The target was pyrroline-5-carboxylate reductase from Rhodobacterales, possibly a single domain of it.

Target sequence: MTLVADDLAQQALEIWEVTRDDDIFDQVTKIIGTSSQTLEEAFKTAVRVRRAEKRAREMLAEEKAKLGKG

Starting antibody Fv, with its heavy (H:) and light (L:) chains each numbered sequentially: VH: EVQLVESGGGLVQPGGSLRLSCAASGFPFSDYSIHWVRQAPGKGLEWVGWIMALFDETNYADSVKGRFTISADTSKNTAYLQMNSLRAEDTAVYYCARKGGRDESDGKSITELAYWGQGTLVTVSS VL: DIQMTQSPSSLSASVGDRVTITCRASQDIRNFFAWYQQKPGKAPKLLIYSATNLLSGVPSRFSGSGSGTDFTLTISSLQPEDFATYYCQQHYSDPYTFGQGTKVEIK

A model of the two together, with the target as the first chain:
Amino acid sequence: MTLVADDLAQQALEIWEVTRDDDIFDQVTKIIGTSSQTLEEAFKTAVRVRRAEKRAREMLAEEKAKLGKG
Amino acid sequence: EVQLVESGGGLVQPGGSLRLSCAASGFPFSDYSIHWVRQAPGKGLEWVGWIMALFDETNYADSVKGRFTISADTSKNTAYLQMNSLRAEDTAVYYCARKGGRDESDGKSITELAYWGQGTLVTVSS
Amino acid sequence: DIQMTQSPSSLSASVGDRVTITCRASQDIRNFFAWYQQKPGKAPKLLIYSATNLLSGVPSRFSGSGSGTDFTLTISSLQPEDFATYYCQQHYSDPYTFGQGTKVEIK
């Protein structure tokens, strides 16, 4: 369940990064939420976690760049 | 039916604070970014910022950064705009808005602000 | 920040006229571009999305063209209900920015 949710989150975010259409998240949750509320909640968590990871990696990349300029 | 309703506008002195609400219904609130846009009397539209509850992310225009905070309460399907250190130039009608989403007739994405509330007036005056 | 420059700032026209409003972005925004109509005391209303697509329920006399940096809104035969202010807007990157508006008035 966690691995499926994370794979779905990765694919939804890859699409969203290109389109910026928020509706992709509703589309996925409508499909999986009909059959599994647990999978839906795991998907939303995976989306949040992947976004947080991206923000953290961007911050670290910026900090590394500052060191290279020094 | 997607609906957005702003409230909380009023008269406030410079340096004061005010919190606006955007009550949302008819869609899964946390999945969509909620945008704040303002319009000073007789002037054009200015984007203020957005919140995406699913991401736990916000962003702001430079003109309000550090003074305004956008938040959400997903249990109430409501976004908030906390405005601090208000200035005369913050006088405006404040709208909340949402992107259109997928057009069912042709499957195209509407990434522009298709749903708007009626607006709430904030007047900053001594 | 991406600046959006509309032209003209205002115009006067008669019912039945063909009206053209232009908008220029300070950099390439592809088709992440919209046209809005706003009447006094009302929220903006989305007319054209993705630069050229007519929103469902918007009259066919409205059309949008352009991509990249130069965009045009055309009203083929102006109607009494079309007297309003029109805004262009980019959402290619934060902050979203609007043109200064074009007020269309009755002649």

All structures and changes in binding were predicted by computation, and none was checked by experiment.

The first mutant changed H:aspartate 56 to glutamate and H:serine 109 to threonine. H:Asp56 had formed a salt bridge with Arg48 (residues without a prefix are the target's), and H:Ser109 had hydrogen-bonded to Asp21. Predicted binding regressed sharply from the starting design. The complex could not be modelled reliably, so these chemically conservative mutations had no structural explanation for their cost.

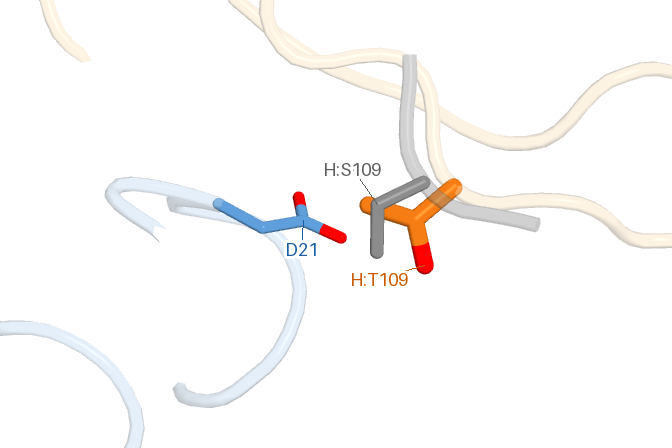
H:serine 109 to threonine beside Asp21, with the old side chain in gray, the new one in orange and target residues in blue. The close-ups each come from a single predicted structure, whose polar contacts are dashed; a bond that most other predictions lack is treated as absent in the text.

The second mutant combined H:phenylalanine 55 to tyrosine, H:aspartate 56 to glutamate and H:lysine 99 to arginine. H:Phe55 had lain against Leu13, Trp16, Phe25, Val47 and Arg51, H:Asp56 had paired with Arg48, and H:Lys99 had hydrogen-bonded to the Arg20 backbone. Were these adopted, the target was predicted to be held far more weakly. Again no dependable binding mode emerged. H:Glu56 was common to both mutants, but neither isolated it.

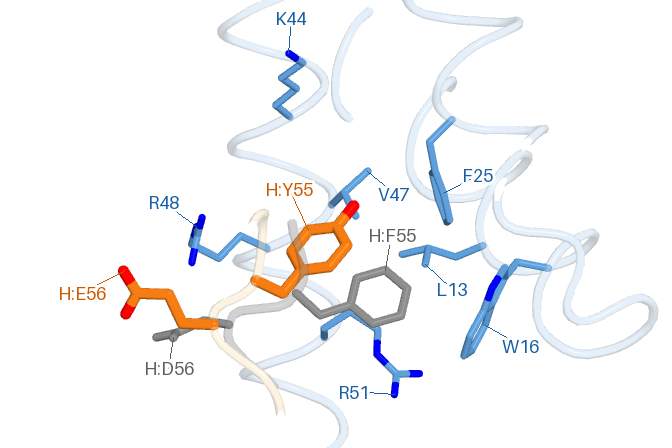
H:phenylalanine 55 to tyrosine and H:aspartate 56 to glutamate near Trp16, Phe25, Arg48 and Arg51.

Next came H:tyrosine 32 to proline, H:leucine 54 to isoleucine and H:aspartate 56 to serine. H:Tyr32, in CDR-H1, had contacted Asp22 and hydrogen-bonded to Asp23 and Asp26. In CDR-H2, H:Leu54 had rested on Phe25, Lys44 and Val47, next to the H:Asp56 bridge to Arg48. Carrying these mutations, the binder was expected to attach much less firmly. H:Pro32 and H:Ser56 made no lasting contact, H:Ile54 kept only Lys44, and neighboring CDR-H1 contacts disappeared. New interactions, including a salt bridge from H:Lys99 to Asp22, apparently could not offset losses in both loops.

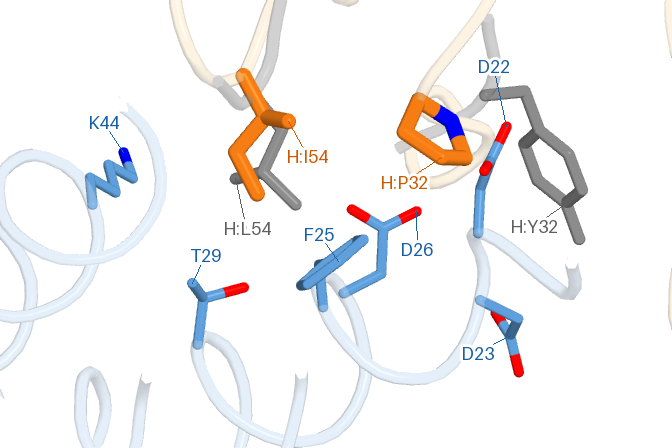
H:leucine 54 to isoleucine and H:tyrosine 32 to proline near Asp23, Phe25, Asp26 and Lys44.

The fourth mutant introduced H:methionine 52 to phenylalanine, H:phenylalanine 55 to leucine and H:serine 109 to arginine. H:Met52 had touched Asp22 and Phe25, H:Phe55 the largely hydrophobic patch around Trp16, and H:Ser109 Asp21. After these mutations, the binder showed a gain in predicted affinity, and it became the working design. H:Phe52 extended to Trp16, while H:Leu55 retained only Trp16 and Arg51. H:Arg109 reached Thr19 and formed a salt bridge with Asp21, although the H:Asp56 bridge lapsed. Aromatic packing and charge pairing were both plausible sources of the gain, but could not be separated.

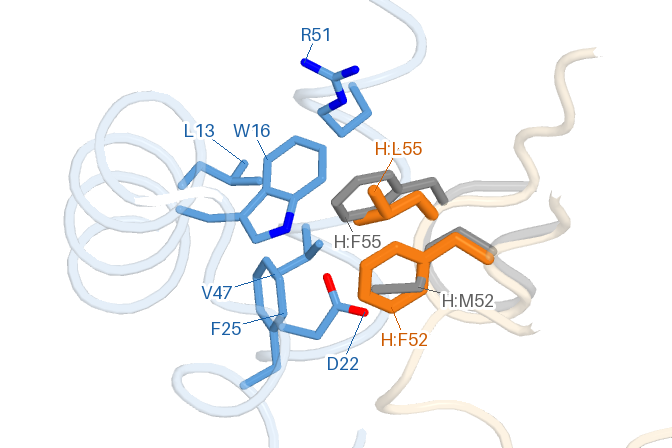
H:phenylalanine 55 to leucine and H:methionine 52 to phenylalanine near Trp16, Asp22, Phe25 and Arg51.

H:leucine 54 to phenylalanine was then tested alone. The leucine had packed against Phe25, Lys44 and Val47, with its backbone hydrogen-bonded to Arg48. Computed binding fell below that of the working design. H:Phe54 preserved these interactions and added Phe43, so the contacts did not explain the decline. The ring may have fitted the site less comfortably than leucine.

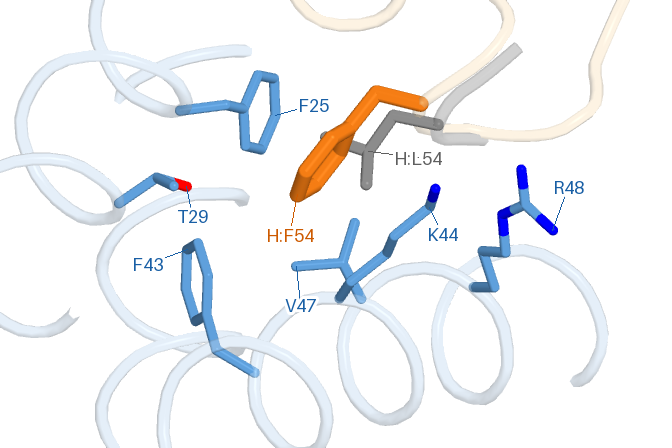
H:leucine 54 to phenylalanine among Phe25, Phe43, Lys44 and Val47.

The sixth mutant reversed a charge in CDR-H3, changing H:arginine 102 to aspartate. The arginine had formed salt bridges with Asp21 and Asp23. With this mutation in place, a far weaker hold on the target was predicted. H:Asp102 found no stable partner, and H:Lys99 lost its hydrogen bond to Arg20. The acidic stretch from Asp21 to Asp23 probably needed a positive charge opposite it and repelled a carboxylate.

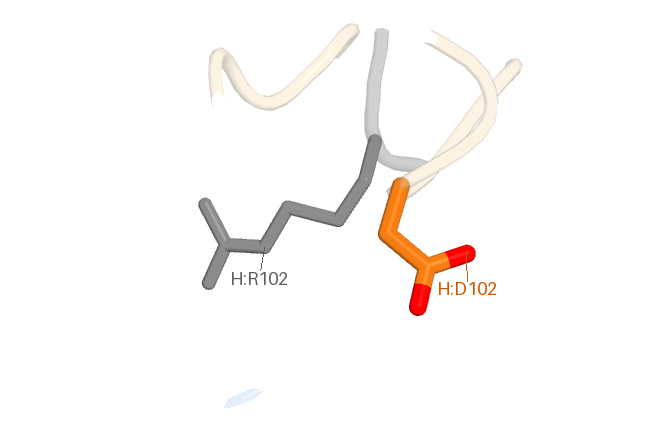
Position 102 of the heavy chain, mutated from arginine to aspartate.

The seventh combined H:tyrosine 32 to phenylalanine, H:aspartate 56 to serine and H:glycine 101 to phenylalanine. H:Tyr32 had hydrogen-bonded to Asp23 and Asp26, H:Asp56 had rested against Arg48, and H:Gly101 had grazed Asp21 and Asp23. The resulting binder was modelled as attaching much less firmly. H:Phe32 kept the tyrosine's packing but not its hydrogen bonds, and H:Ser56 and H:Phe101 only brushed the target. Removing a hydroxyl that served the carboxylates was a likely, though not isolated, cause.

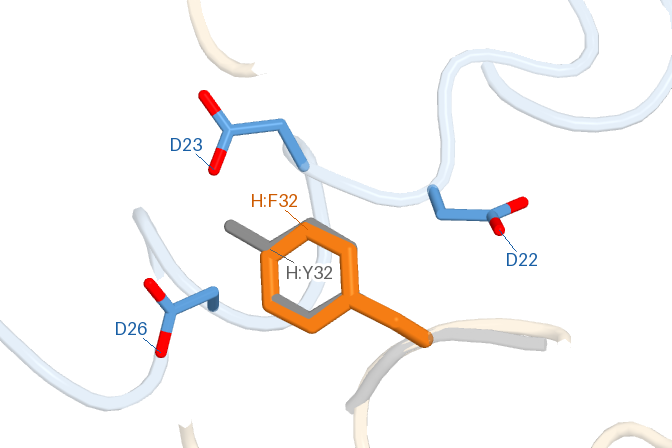
H:tyrosine 32 to phenylalanine beside Asp22, Asp23 and Asp26.

H:aspartate 56 to tyrosine was next paired with H:threonine 111 to glutamate. The aspartate had contacted Arg48, and the threonine Arg20 and Asp21. A large loss in predicted affinity followed. Both new residues kept those partners, but H:Glu111 placed a negative charge near Asp21, the binder shifted on the target, and H:Asp31 lost contact with Asp26. Repulsion at the acidic stretch may have contributed, as may the added bulk at position 56.

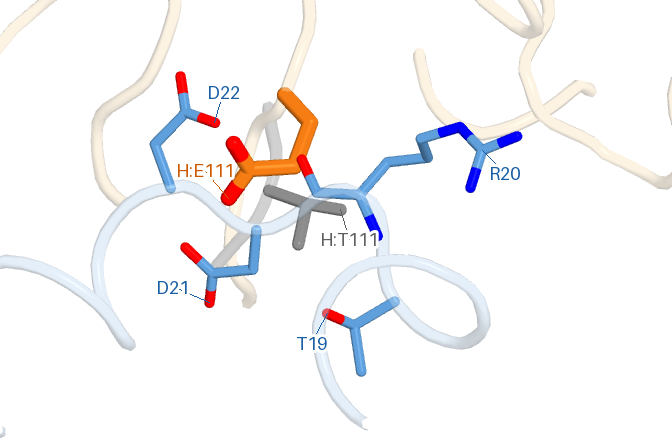
H:threonine 111 to glutamate near Thr19, Arg20, Asp21 and Asp22.

The ninth mutant changed H:leucine 54 to glutamine, at the contact with Phe25, Lys44 and Val47. In the computed comparison, it was a regression from the working design. H:Gln54 left that patch and hydrogen-bonded to Asp26 and Thr29, and the backbone bond to Arg48 was lost. Polar contacts, which must compete with water, seemed a poor exchange for leucine's nonpolar fit.

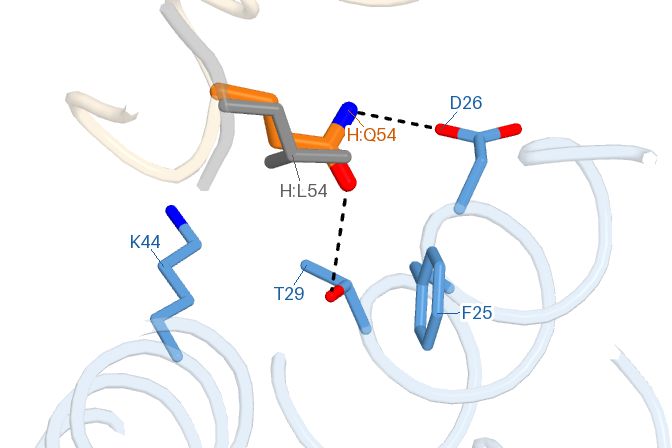
H:leucine 54 to glutamine near Phe25, Asp26, Thr29 and Lys44.

The tenth changed H:leucine 55 to tyrosine. The leucine had lain against Trp16 and Arg51. If this mutation were adopted, the target was expected to be held far more weakly. H:Tyr55 moved to Phe25, Phe43, Lys44 and Val47 and hydrogen-bonded to the Phe25 backbone, while H:Leu54 lost Phe25. Although new polar contacts appeared elsewhere, the larger, hydroxyl-bearing ring appeared to have displaced its neighbor and disturbed the seating of CDR-H2.

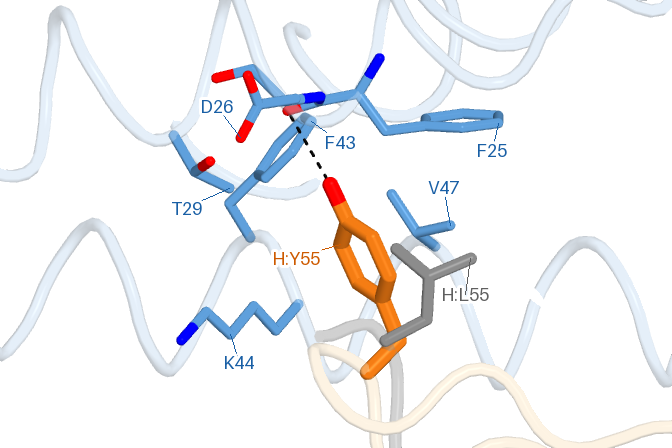
H:leucine 55 to tyrosine near Phe25, Phe43, Lys44 and Val47.

The next mutant joined H:aspartate 31 to glutamate with H:arginine 109 to proline. H:Asp31 had hydrogen-bonded to Thr29 while sitting against the like-charged Asp26, and H:Arg109 had contacted Thr19 and paired with Asp21. Carrying both, the binder was predicted to attach less firmly. H:Glu31 gained a salt bridge with Lys30 but stayed near Asp26, and H:Lys99 paired with Asp22. H:Pro109 scarcely reached Asp21, so loss of the arginine's interactions may have outweighed these additions.

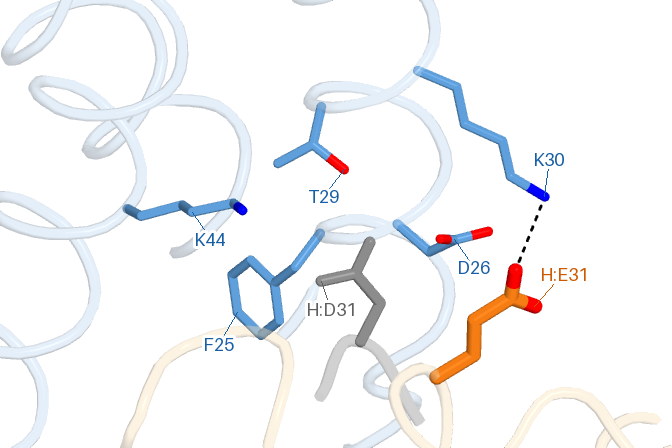
H:aspartate 31 to glutamate near Asp26, Thr29 and Lys30.

The twelfth carried H:serine 30 to leucine, H:leucine 55 to aspartate and H:aspartate 56 to glutamate. H:Ser30 had been marginally in touch with Lys44, H:Leu55 had packed against Trp16 and Arg51, and H:Asp56 against Arg48. Predicted affinity dropped steeply relative to the working design. No trustworthy complex was obtained. A carboxylate facing the hydrophobic patch would be costly to strip of water, but H:Glu56 was again present and the cause remained open.

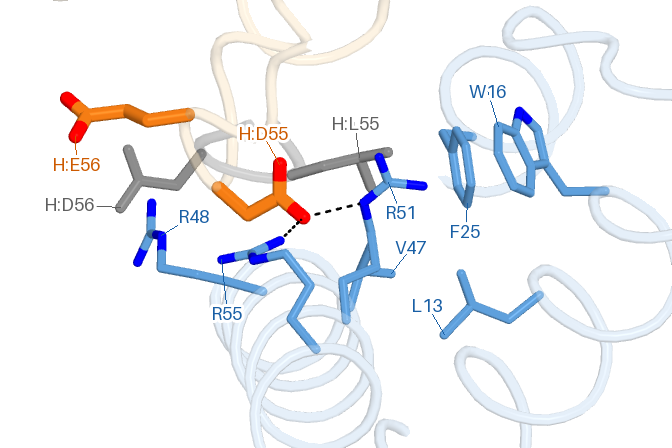
H:leucine 55 to aspartate and H:aspartate 56 to glutamate near Trp16, Phe25, Arg48 and Arg51.

The thirteenth comprised H:serine 33 to arginine, H:arginine 109 to glutamine and L:histidine 91 to glutamine. H:Ser33 had hydrogen-bonded to Asp22 through both backbone and side chain, H:Arg109 had paired with Asp21, and L:His91 had skimmed Arg20. Computed binding was a large step back from the working design. H:Arg33 kept the backbone bond and formed a salt bridge with Asp22, while L:Gln91 remained peripheral. H:Gln109 still touched Asp21 but lost the charge pair and Thr19. That loss, or crowding at position 33, could have been responsible.

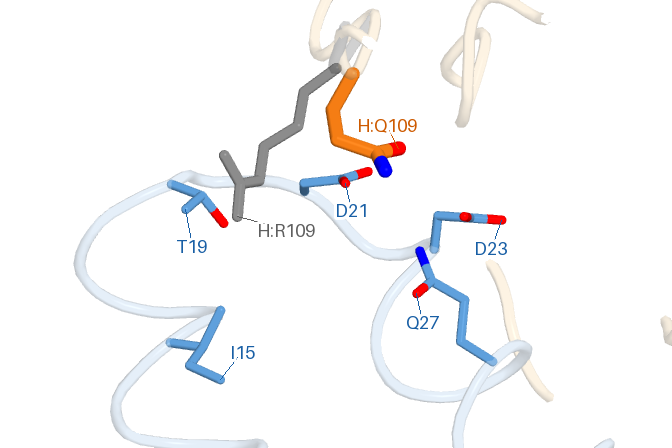
H:arginine 109 to glutamine near Thr19, Asp21 and Asp23.

Another single mutation, H:leucine 54 to proline, replaced the residue that lay on Phe25, Lys44 and Val47. With it, the modelled hold on the target was weaker. H:Pro54 touched Asp26 and made a backbone hydrogen bond to Lys44 instead of Arg48, while H:Lys99 paired with Asp22. Proline probably could not fill the hydrophobic site and may have reshaped the loop.

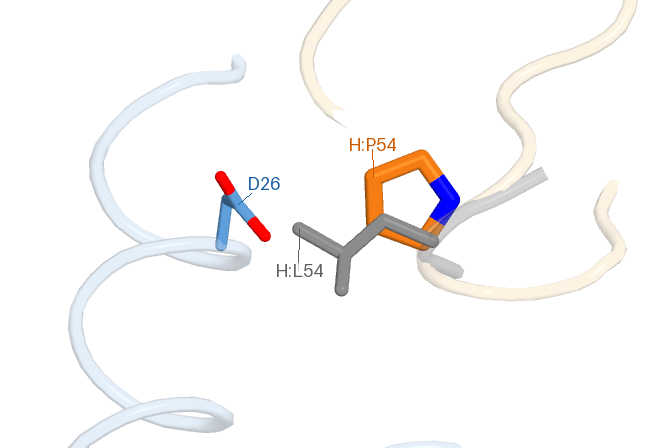
H:leucine 54 to proline beside Asp26.

The fifteenth mutant changed H:aspartate 31 to leucine. The aspartate had hydrogen-bonded to Thr29 and lain close to Asp26. Carrying this mutation, the binder was predicted to attach more firmly, and it became the working design. H:Leu31 packed against Asp26 and Thr29, and the H:Leu55 backbone gained a hydrogen bond to Arg55, although L:Phe32 and L:Tyr92 lost contact with Arg20. Relief of charge repulsion, together with nonpolar packing, likely outweighed the lost hydrogen bond to Thr29.

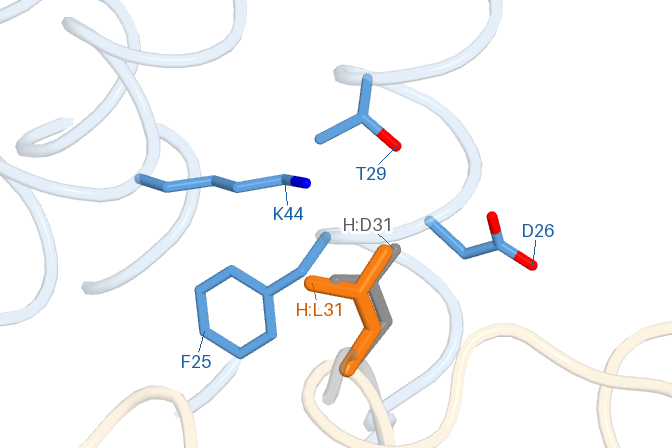
H:aspartate 31 to leucine near Phe25, Asp26 and Thr29.

H:glycine 101 to proline altered a CDR-H3 residue that had only grazed Asp21 and Asp23. After this mutation, predicted affinity was roughly at parity with the working design, which was retained. H:Pro101 made only slight contact with Asp23, suggesting that the position contributed little and tolerated a stiffer backbone.

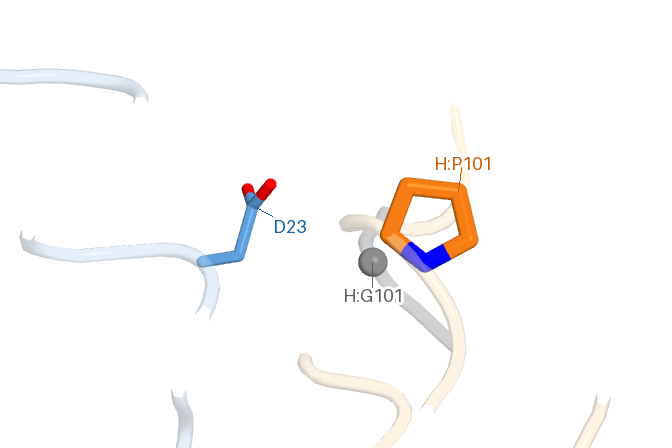
H:glycine 101 to proline beside Asp23.

The seventeenth mutant combined H:leucine 31 to phenylalanine, H:leucine 55 to tryptophan and H:aspartate 56 to asparagine. H:Leu31 had rested on Asp26 and Thr29, H:Leu55 had contacted Trp16, Arg51 and Arg55, and H:Asp56 had lightly touched Arg48 and Arg55. Predicted binding regressed markedly. H:Phe31 added Phe25 and Lys44, and H:Trp55 spread across the hydrophobic patch, but H:Asn56 made no persistent contact. The backbone bonds from H:Ala53 to Arg48 and from position 55 to Arg55 were lost. The larger rings may have pushed CDR-H2 out of place, and removing its charge at position 56 may have compounded this.

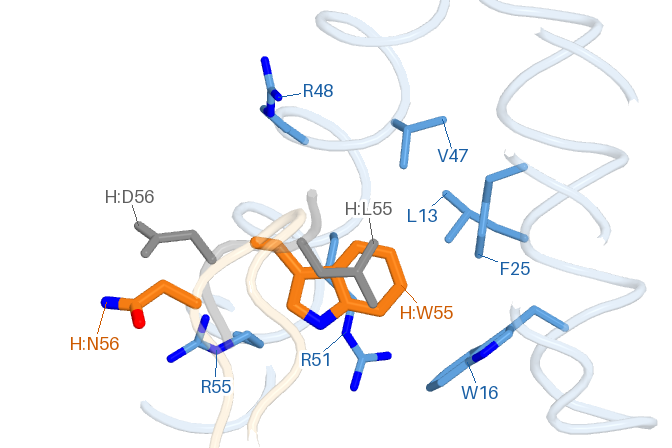
H:leucine 55 to tryptophan and H:aspartate 56 to asparagine near Trp16, Phe25, Arg48 and Arg51.

The eighteenth paired H:alanine 53 to histidine with L:arginine 30 to asparagine. The H:Ala53 backbone had hydrogen-bonded to Arg48, whereas L:Arg30 had made no consistent contact. With both adopted, the target was predicted to be held more tightly, and this mutant became the working design. H:His53 kept the backbone bond and L:Asn30 stayed clear of the target, so their contacts neither explained the gain nor showed which mutation supplied it.

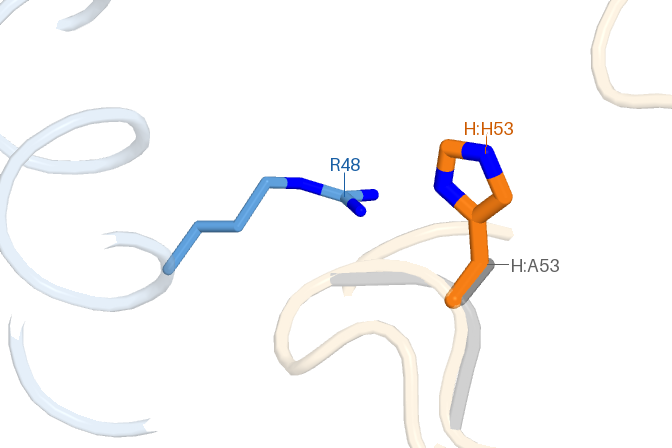
H:alanine 53 to histidine beside Arg48.

This mutant was the best design overall, with a confidently modelled interface and far better predicted binding than the starting design. It carried H:Leu31, H:Phe52, H:His53, H:Leu55, H:Arg109 and L:Asn30.

Final sequence: VH: EVQLVESGGGLVQPGGSLRLSCAASGFPFSLYSIHWVRQAPGKGLEWVGWIFHLLDETNYADSVKGRFTISADTSKNTAYLQMNSLRAEDTAVYYCARKGGRDESDGKRITELAYWGQGTLVTVSS VL: DIQMTQSPSSLSASVGDRVTITCRASQDINNFFAWYQQKPGKAPKLLIYSATNLLSGVPSRFSGSGSGTDFTLTISSLQPEDFATYYCQQHYSDPYTFGQGTKVEIK

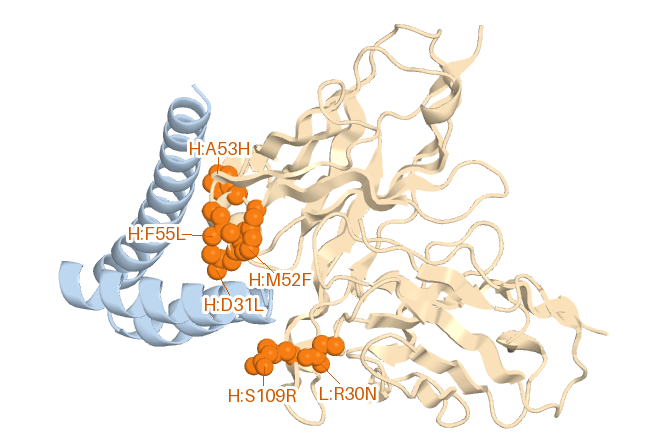
The final complex, with the target in pale blue, the binder in pale orange and side chains that differ from the start as orange spheres.

The predictions favored an interface carried by the heavy chain and matched to three regions of the target. The acidic surface from Asp21 to Asp26, with the adjoining Arg20, called for hydrogen-bond donors and positive charge. H:Tyr32, H:Ser33, H:Lys99, H:Arg102 and H:Arg109 supplied these, although H:Arg109 only packed against Thr19 and Asp21 in the final model. Small, neutral H:Thr111 lay alongside, and leucine was preferred to aspartate at H:31, opposite Asp26.

The hydrophobic patch around Trp16, Phe25 and Val47 favored H:Phe52 with leucines at H:54 and H:55. Leucine outperformed phenylalanine, glutamine and proline at H:54, and tyrosine at H:55. The basic face of Arg48, Arg51 and Arg55 was met by CDR-H2 backbone hydrogen bonds and by salt bridges from H:Asp56 and H:Glu57. Every mutant that replaced H:Asp56 fared far worse, though each also carried other mutations.

The predictions therefore argued against placing carboxylates opposite the acidic surface, removing the donors that served it, or enlarging the CDR-H2 leucines merely to touch more of the target.